A leucine on a helix, a nonpolar spot among acidic neighbours, is the most distinctive residue of this site on a DUF2004 domain-containing protein from Rhodobacterales. Our binder is a nanobody, numbered sequentially along its chain.

Target: MSNDEYETTAREAIKSLIGKPEGEDNVTLFLEHHLAELEPEYFSSTYGSTTPEATQIVDSLVFVHSWSSEDDGTVDVFDFSLPGSVTDYLLSVRFSGDEVKEISMES

Starting nanobody: QLQLVESGGGLVQAGGSMRLSCAASGFSDIFAIGWHRQAPGKQRELVAKIIGSPITYDDSVKGRFTISRDNTKNTVYLQMNSLKVEDTAVYYCAAVVHSGRVFERYWGQGTQVTVSS

The predicted pose of the binder on its target:
């Protein structure tokens, strides 16, 4: 898969966890934390609402960087965060081959 | 040693009240803390949690249950009012801890709450 295909697959996987029990300790944790701790003005200026829908926030995630979780040089992790450099927290998507293996909230 | 210890469960009549406590010891970086419950034959489900300052409640308990935190005692409470038979479950304290690069969830042992009609 190309890097663009990995990013697309990763974004779809993140979005699929909205409202799911499997997202409680990653996507939901990330969303709830930032809705709670960032200034309402960030959300109104970025999304047009101080209480944007989860899908709006997830659709706005920006790619930060990719890296190798093993010392073999294989790039298998793709990190995403909020636009505007307002947080050091990440949503990390780890692949095994072409399949999403894990999504985590990281810093 | 990281430990969550629940207390305060027991038997109560419907319409009654009960307060659960969860003492957290050995934790230095609690990111989120709250309560889940598991009724017989059902999956464990969120009841209430605190992430920073904001509080989240499951719709089924909103207006009846109140979560609060005493940071001086490193303790979280669940005040349960207007209890219903449907609230019968084992109640678990859970904490999410920022550990190095990742976030990890820890569970307490659980405390039984039984609501009788």
């Amino acid at each position: 898969m190309s890097n663009d295909e990995y990013e697309t697959t990763a974004r779809e996987a993140i979005k699929s966890l909205i409202g799911k029990p499997e997202g409680e300790d990653n996507v939901t944790l990330f969303l709830e934390h930032h809705l709670a701790e960032l200034e309402p003005e960030y959300f109104s200026s970025t999304y047009g609402s101080t209480t944007p829908e989860a899908t709006q926030i997830v659709d706005s995630l920006v790619f930060v960087h990719s890296w190798s979780s093993e010392d073999d040089g294989t790039v298998d992790v793709f990190d995403f965060s909020l636009p505007g450099s307002v947080t050091d927290y990440l949503l990390s998507v780890r692949f095994s081959g072409d399949e999403v293996k894990e999504i985590s909230m990281e810093s | 040693q990281l430990q969550l210890v629940e207390s305060g469960g027991g038997l109560v009549q419907a319409g009654g009240s009960m307060r659960l406590s969860c003492a957290a010891s050995g934790f230095s970086d609690i990111f989120a803390i709250g309560w889940h419950r598991q009724a017989p034959g059902k999956q464990r489900e969120l009841v209430a949690k605190i992430i920073g300052s904001p509080i989240t409640y499951d719709d089924s308990v909103k207006g009846r249950f109140t979560i609060s935190r005493d940071n001086t005692k490193n303790t979280v409470y669940l005040q349960m009012n207007s209890l219903k038979v449907e609230d019968t479950a084992v109640y678990y304290c859970a904490a999410v801890v920022h550990s190095g690069r990742v976030f990890e969830r820890y569970w307490g042992q659980g405390t039984q709450v039984t609501v009788s009609s």

All structures here are computed, so every effect on binding is a prediction rather than a measurement.

Problem: Does V96M, in the binder's CDR3, compromise recognition of the target?

Solution: No, predicted recognition is essentially unaffected. Val96 only grazes the target's Asp25 and Leu29, our helical leucine. Methionine packs against both without evident benefit, so valine stays.

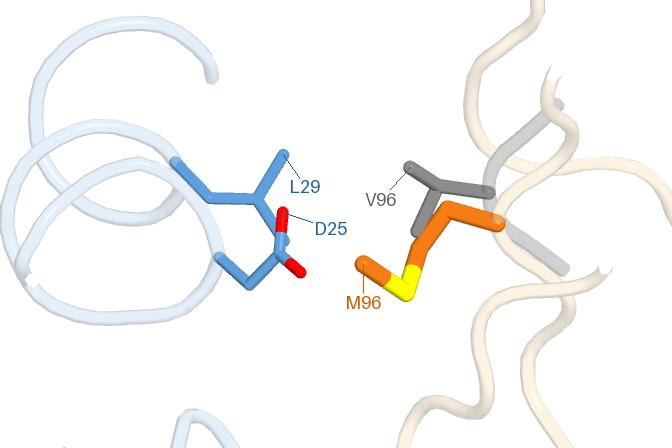
V96M beside target Asp25 and Leu29, with the old side chain gray, the new one orange and target residues blue. Dashes in these pictures mark polar contacts in a single prediction; a bond that most other predictions lack is treated as absent in the text.

Problem: Give me a call on F31H in CDR1: keep, cut, or indifferent?

Solution: Cut; predicted binding worsens sharply. Phe31 rests against the target's Leu29, His33 and Met105, whereas the histidine candidate cannot be placed reliably. A polar ring probably suits this largely nonpolar patch poorly.

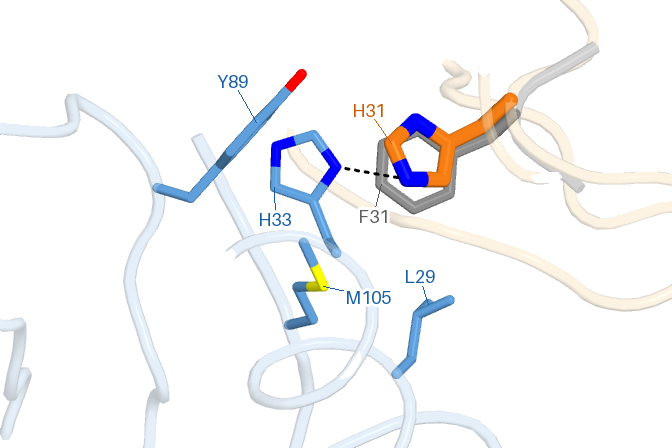
F31H with target Leu29, His33, Tyr89 and Met105.

Problem: With F31A, would the binder hold the target more firmly?

Solution: No, far less firmly, the prediction says. No dependable bound arrangement emerges. Alanine is nonpolar, but presumably too small to cover the patch.

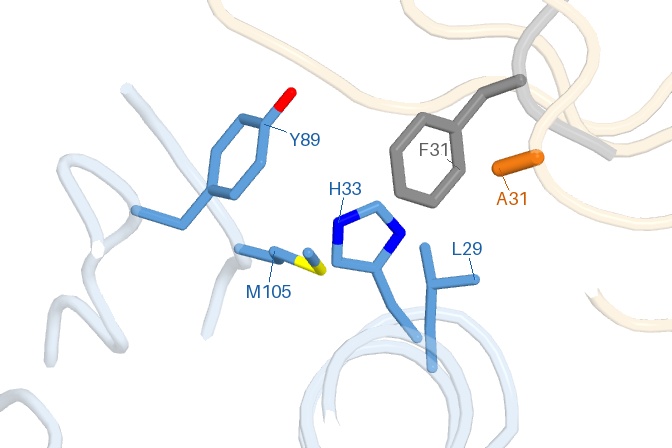
F31A with target Leu29, His33, Tyr89 and Met105.

Problem: After V96A, does binding go down?

Solution: Yes, predicted binding falls steeply, and the binder's placement becomes uncertain. Valine's faint contacts hardly explain this. Since methionine is tolerated, some bulk here may support the binder's own loop.

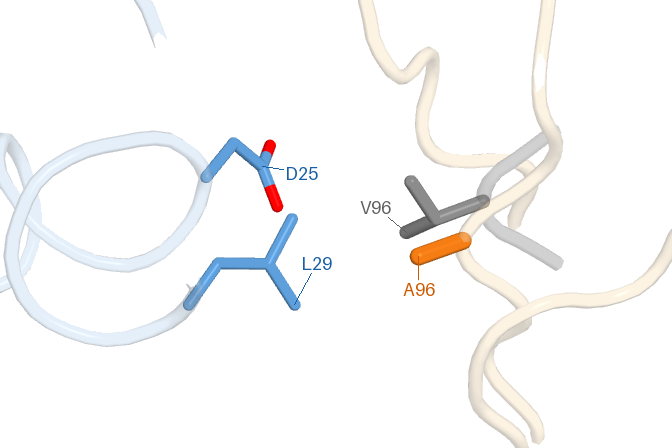
V96A with target Asp25 and Leu29.

Problem: Where does F31Y land relative to the best design so far?

Solution: Far below it in predicted binding, with no trustworthy complex. Tyrosine adds only a hydroxyl, which may be crowded or deprived of water near the target's Leu29, His33 and Met105.

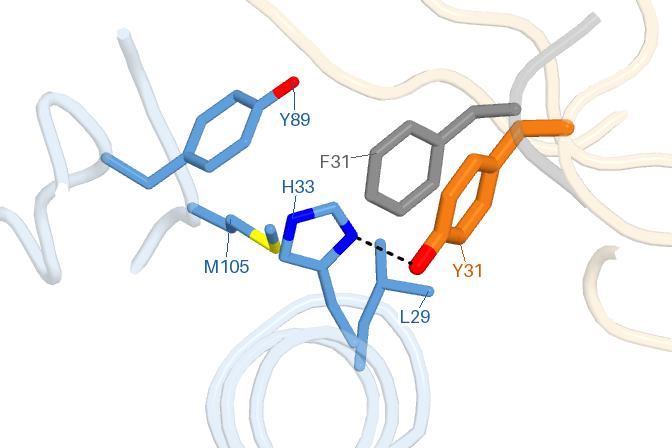
F31Y with target Leu29, His33, Tyr89 and Met105.

Problem: Which better describes the CDR3 candidate R105S: a stronger binder or a weaker one?

Solution: A much weaker one, as modelled. Arg105 forms salt bridges with the target's Glu24 and Asp25. Short, neutral serine cannot replace them, which may be why this candidate finds no convincing fit. We still hold the starting design.

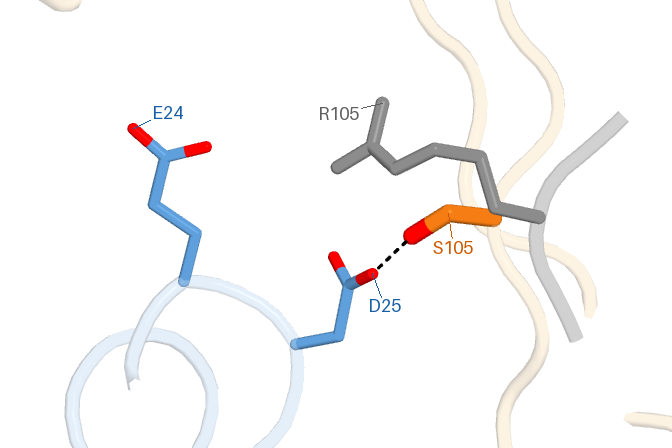
R105S with target Glu24 and Asp25.

Problem: Does H98E, also in CDR3, compromise recognition?

Solution: No, predicted recognition improves. His98 hydrogen-bonds to the target's Ser107. Glutamate keeps that link while both packing against and hydrogen-bonding to the target's Tyr89, plausibly because a carboxylate can accept bonds from several donors. This becomes the best design so far.

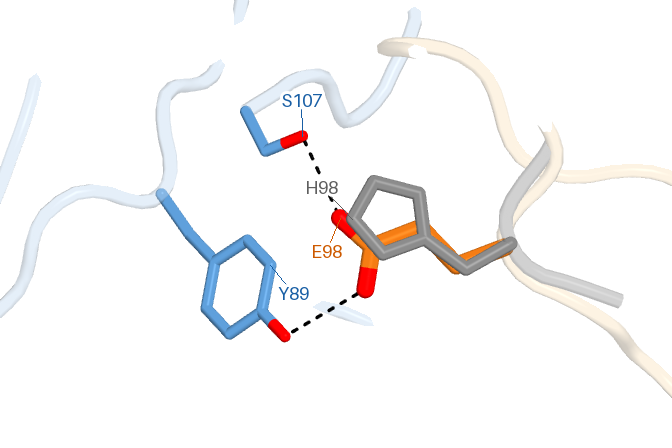
H98E with target Tyr89 and Ser107.

Problem: Your call on R105S, now with Glu98 in place: keep, cut, or indifferent?

Solution: Cut; computed binding again worsens greatly. Arginine lies against the target's Glu24 and Asp25 and pairs with both charges, while serine leaves the complex uncertain. Glu98 apparently cannot compensate.

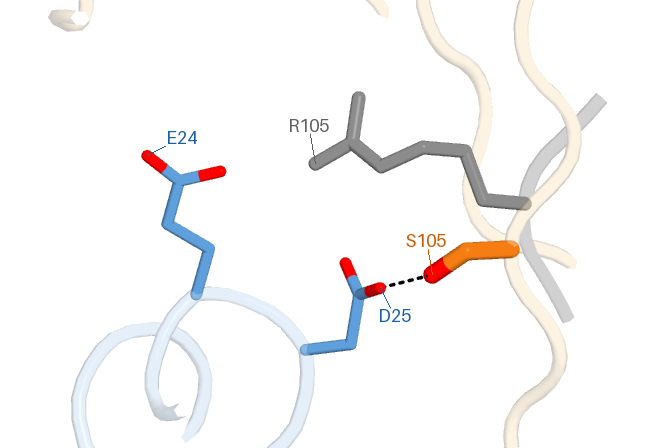
R105S with target Glu24 and Asp25.

Problem: Would F31I give a firmer hold?

Solution: No, the expected hold is about the same. Phe31 here touches the target's Leu29, His33, Tyr89 and Met105. Isoleucine retains only Leu29, but the binder's Gly100 gains a backbone hydrogen bond to target Ser107, and its Phe103 packs against that serine. Those gains may offset the losses, and a bulky nonpolar side chain seems sufficient without a ring. Phe31 stays.

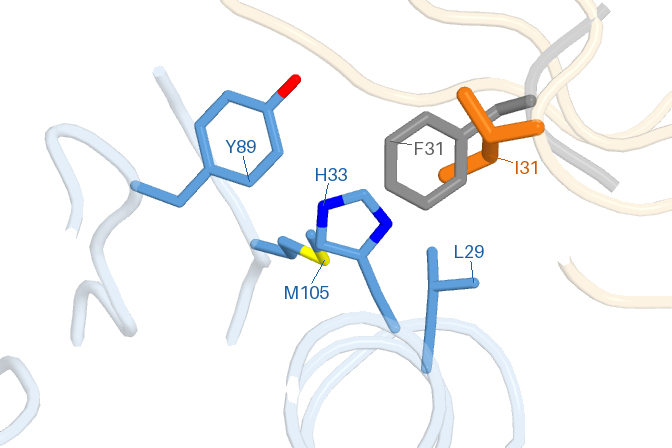
F31I with target Leu29, His33, Tyr89 and Met105.

Problem: Does binding drop after R101T in CDR3?

Solution: No, it is predicted to stay about level. Arginine's packing against target Trp67 and salt bridge to target Glu106 disappear. Threonine keeps the backbone-to-backbone hydrogen bond with target Ser107 and also leans on that residue, suggesting that the main chain matters more here. Arg101 stays.

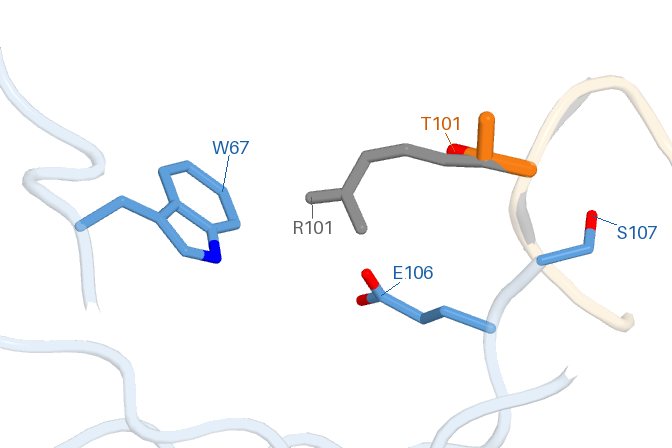
R101T with target Trp67, Glu106 and Ser107.

Problem: Where does E98N land against the best design so far?

Solution: Far below it, by prediction. Glutamate bonds to the target's Tyr89 and Ser107, while the asparagine candidate has no reliable placement. Being shorter and uncharged, asparagine may fail to span those partners.

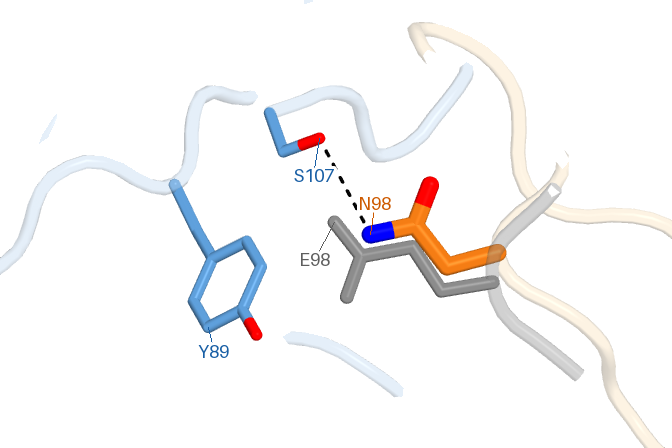
E98N with target Tyr89 and Ser107.

Problem: Does I51L, in CDR2, make a stronger binder or a weaker one?

Solution: A stronger one, as computed. Ile51 packs against the target's Glu32, and leucine reaches the neighbouring His33 as well. The two side chains are equal in size, so moving the branch outward probably improves the fit. Leu51 is carried forward with Glu98.

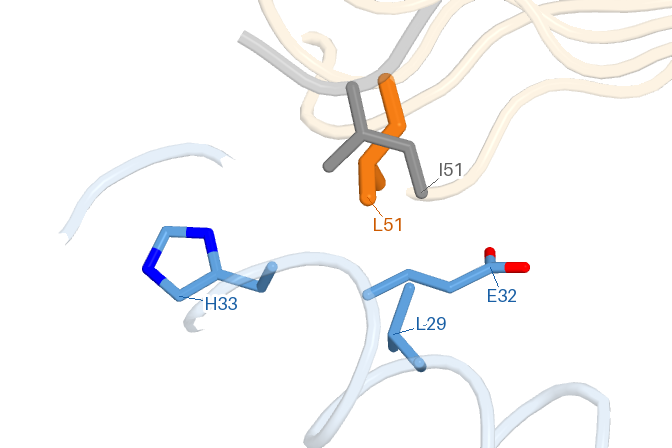
I51L with target Leu29, Glu32 and His33.

Problem: Does P54Y, further along CDR2, compromise recognition?

Solution: No, modelled recognition improves. Proline contacts the target's Ala36, while tyrosine lies against both Ala36 and Glu32. Its broad ring likely covers more of the helix. Tyr54 joins the best design so far.

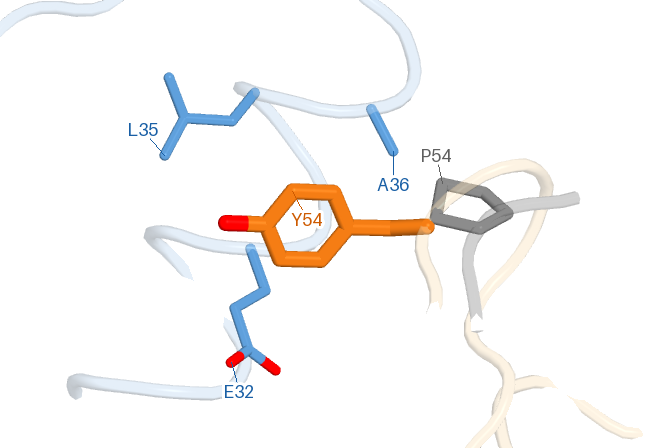
P54Y with target Glu32, Leu35 and Ala36.

Problem: What is your call on L51E: keep, cut, or indifferent?

Solution: Cut; predicted binding is far worse. Leucine sits against the target's Glu32 and His33, but glutamate yields no credible bound arrangement. Repulsion from Glu32 is a reasonable explanation.

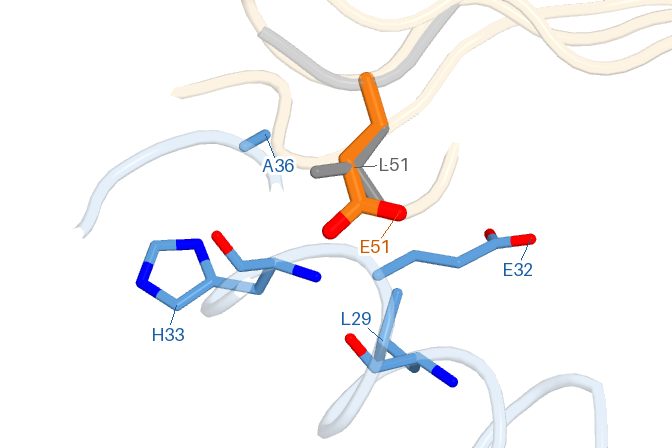
L51E, laid onto the earlier design's pose, with target Leu29, Glu32, His33 and Ala36.

Problem: Would the binder hold on more firmly with R105P?

Solution: No, less firmly in the prediction. Proline loses the salt bridges to target Glu24 and Asp25 and merely brushes the latter. The binder's Phe103 gains packing against target Glu106, apparently too little to replace the charge pairing. The contacts do not explain why proline costs less than serine did. Arg105 stays.

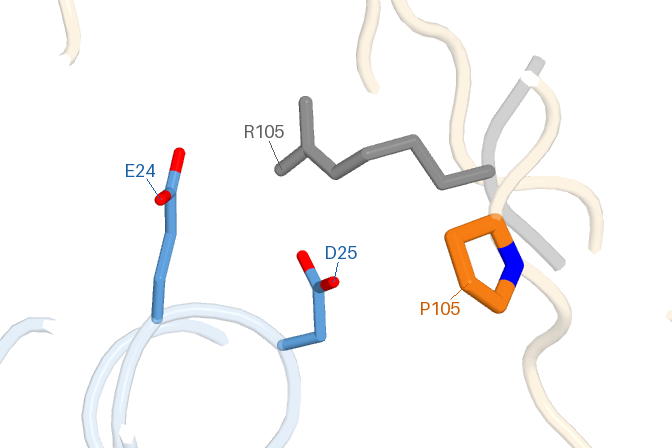
R105P with target Glu24 and Asp25.

Problem: Is the Y54Q candidate stronger than the best design so far, or weaker?

Solution: It is predicted to be weaker. Glutamine keeps the contact with target Ala36 but, like proline, misses Glu32. That supports the idea that tyrosine helps by spanning both.

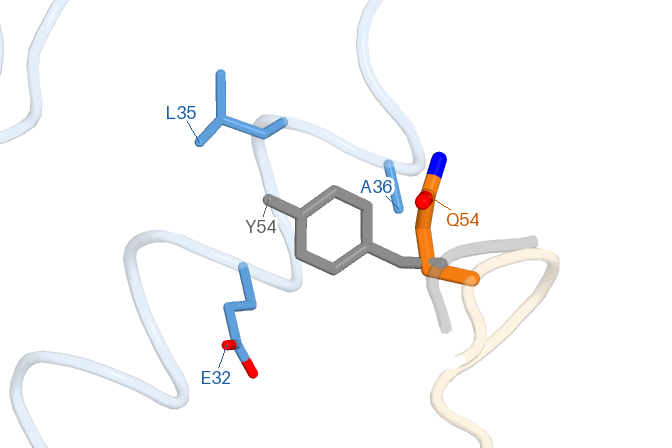
Y54Q with target Glu32, Leu35 and Ala36.

The best design overall carries the substitutions H98E, I51L and P54Y. It ranks far above the start in predicted binding, and its interface is modelled with confidence.

Final nanobody: QLQLVESGGGLVQAGGSMRLSCAASGFSDIFAIGWHRQAPGKQRELVAKILGSYITYDDSVKGRFTISRDNTKNTVYLQMNSLKVEDTAVYYCAAVVESGRVFERYWGQGTQVTVSS

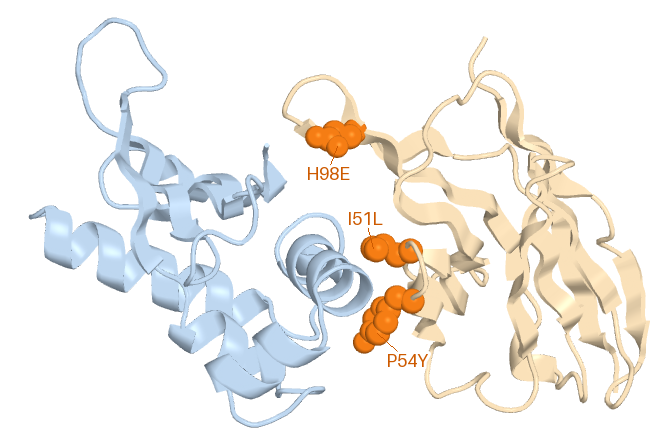
The final complex, with the target pale blue, the binder pale orange and the side chains changed from the start as orange spheres.

So what does this target want? The predictions favor a large nonpolar side chain, phenylalanine or isoleucine, at binder position 31 against target Leu29, and arginine at 105 opposite target Glu24 and Asp25. They favor glutamate at 98 to link target Tyr89 and Ser107, with leucine at 51 and tyrosine at 54 along the target helix from Glu32 to Ala36. Binder position 96 accepts valine or methionine, and 101 accepts arginine or threonine with its backbone bond intact.

The modelled interface also uses binder residues that no candidate tests: His36 hydrogen-bonds to target Glu24, Lys49 pairs with target Glu32, and Phe103 covers target Leu29, Tyr89 and Met105.

In the binder, the predictions argue against polar rings or alanine at 31, alanine at 96, asparagine at 98, a negative charge at 51, glutamine at 54, and giving up the arginine at 105.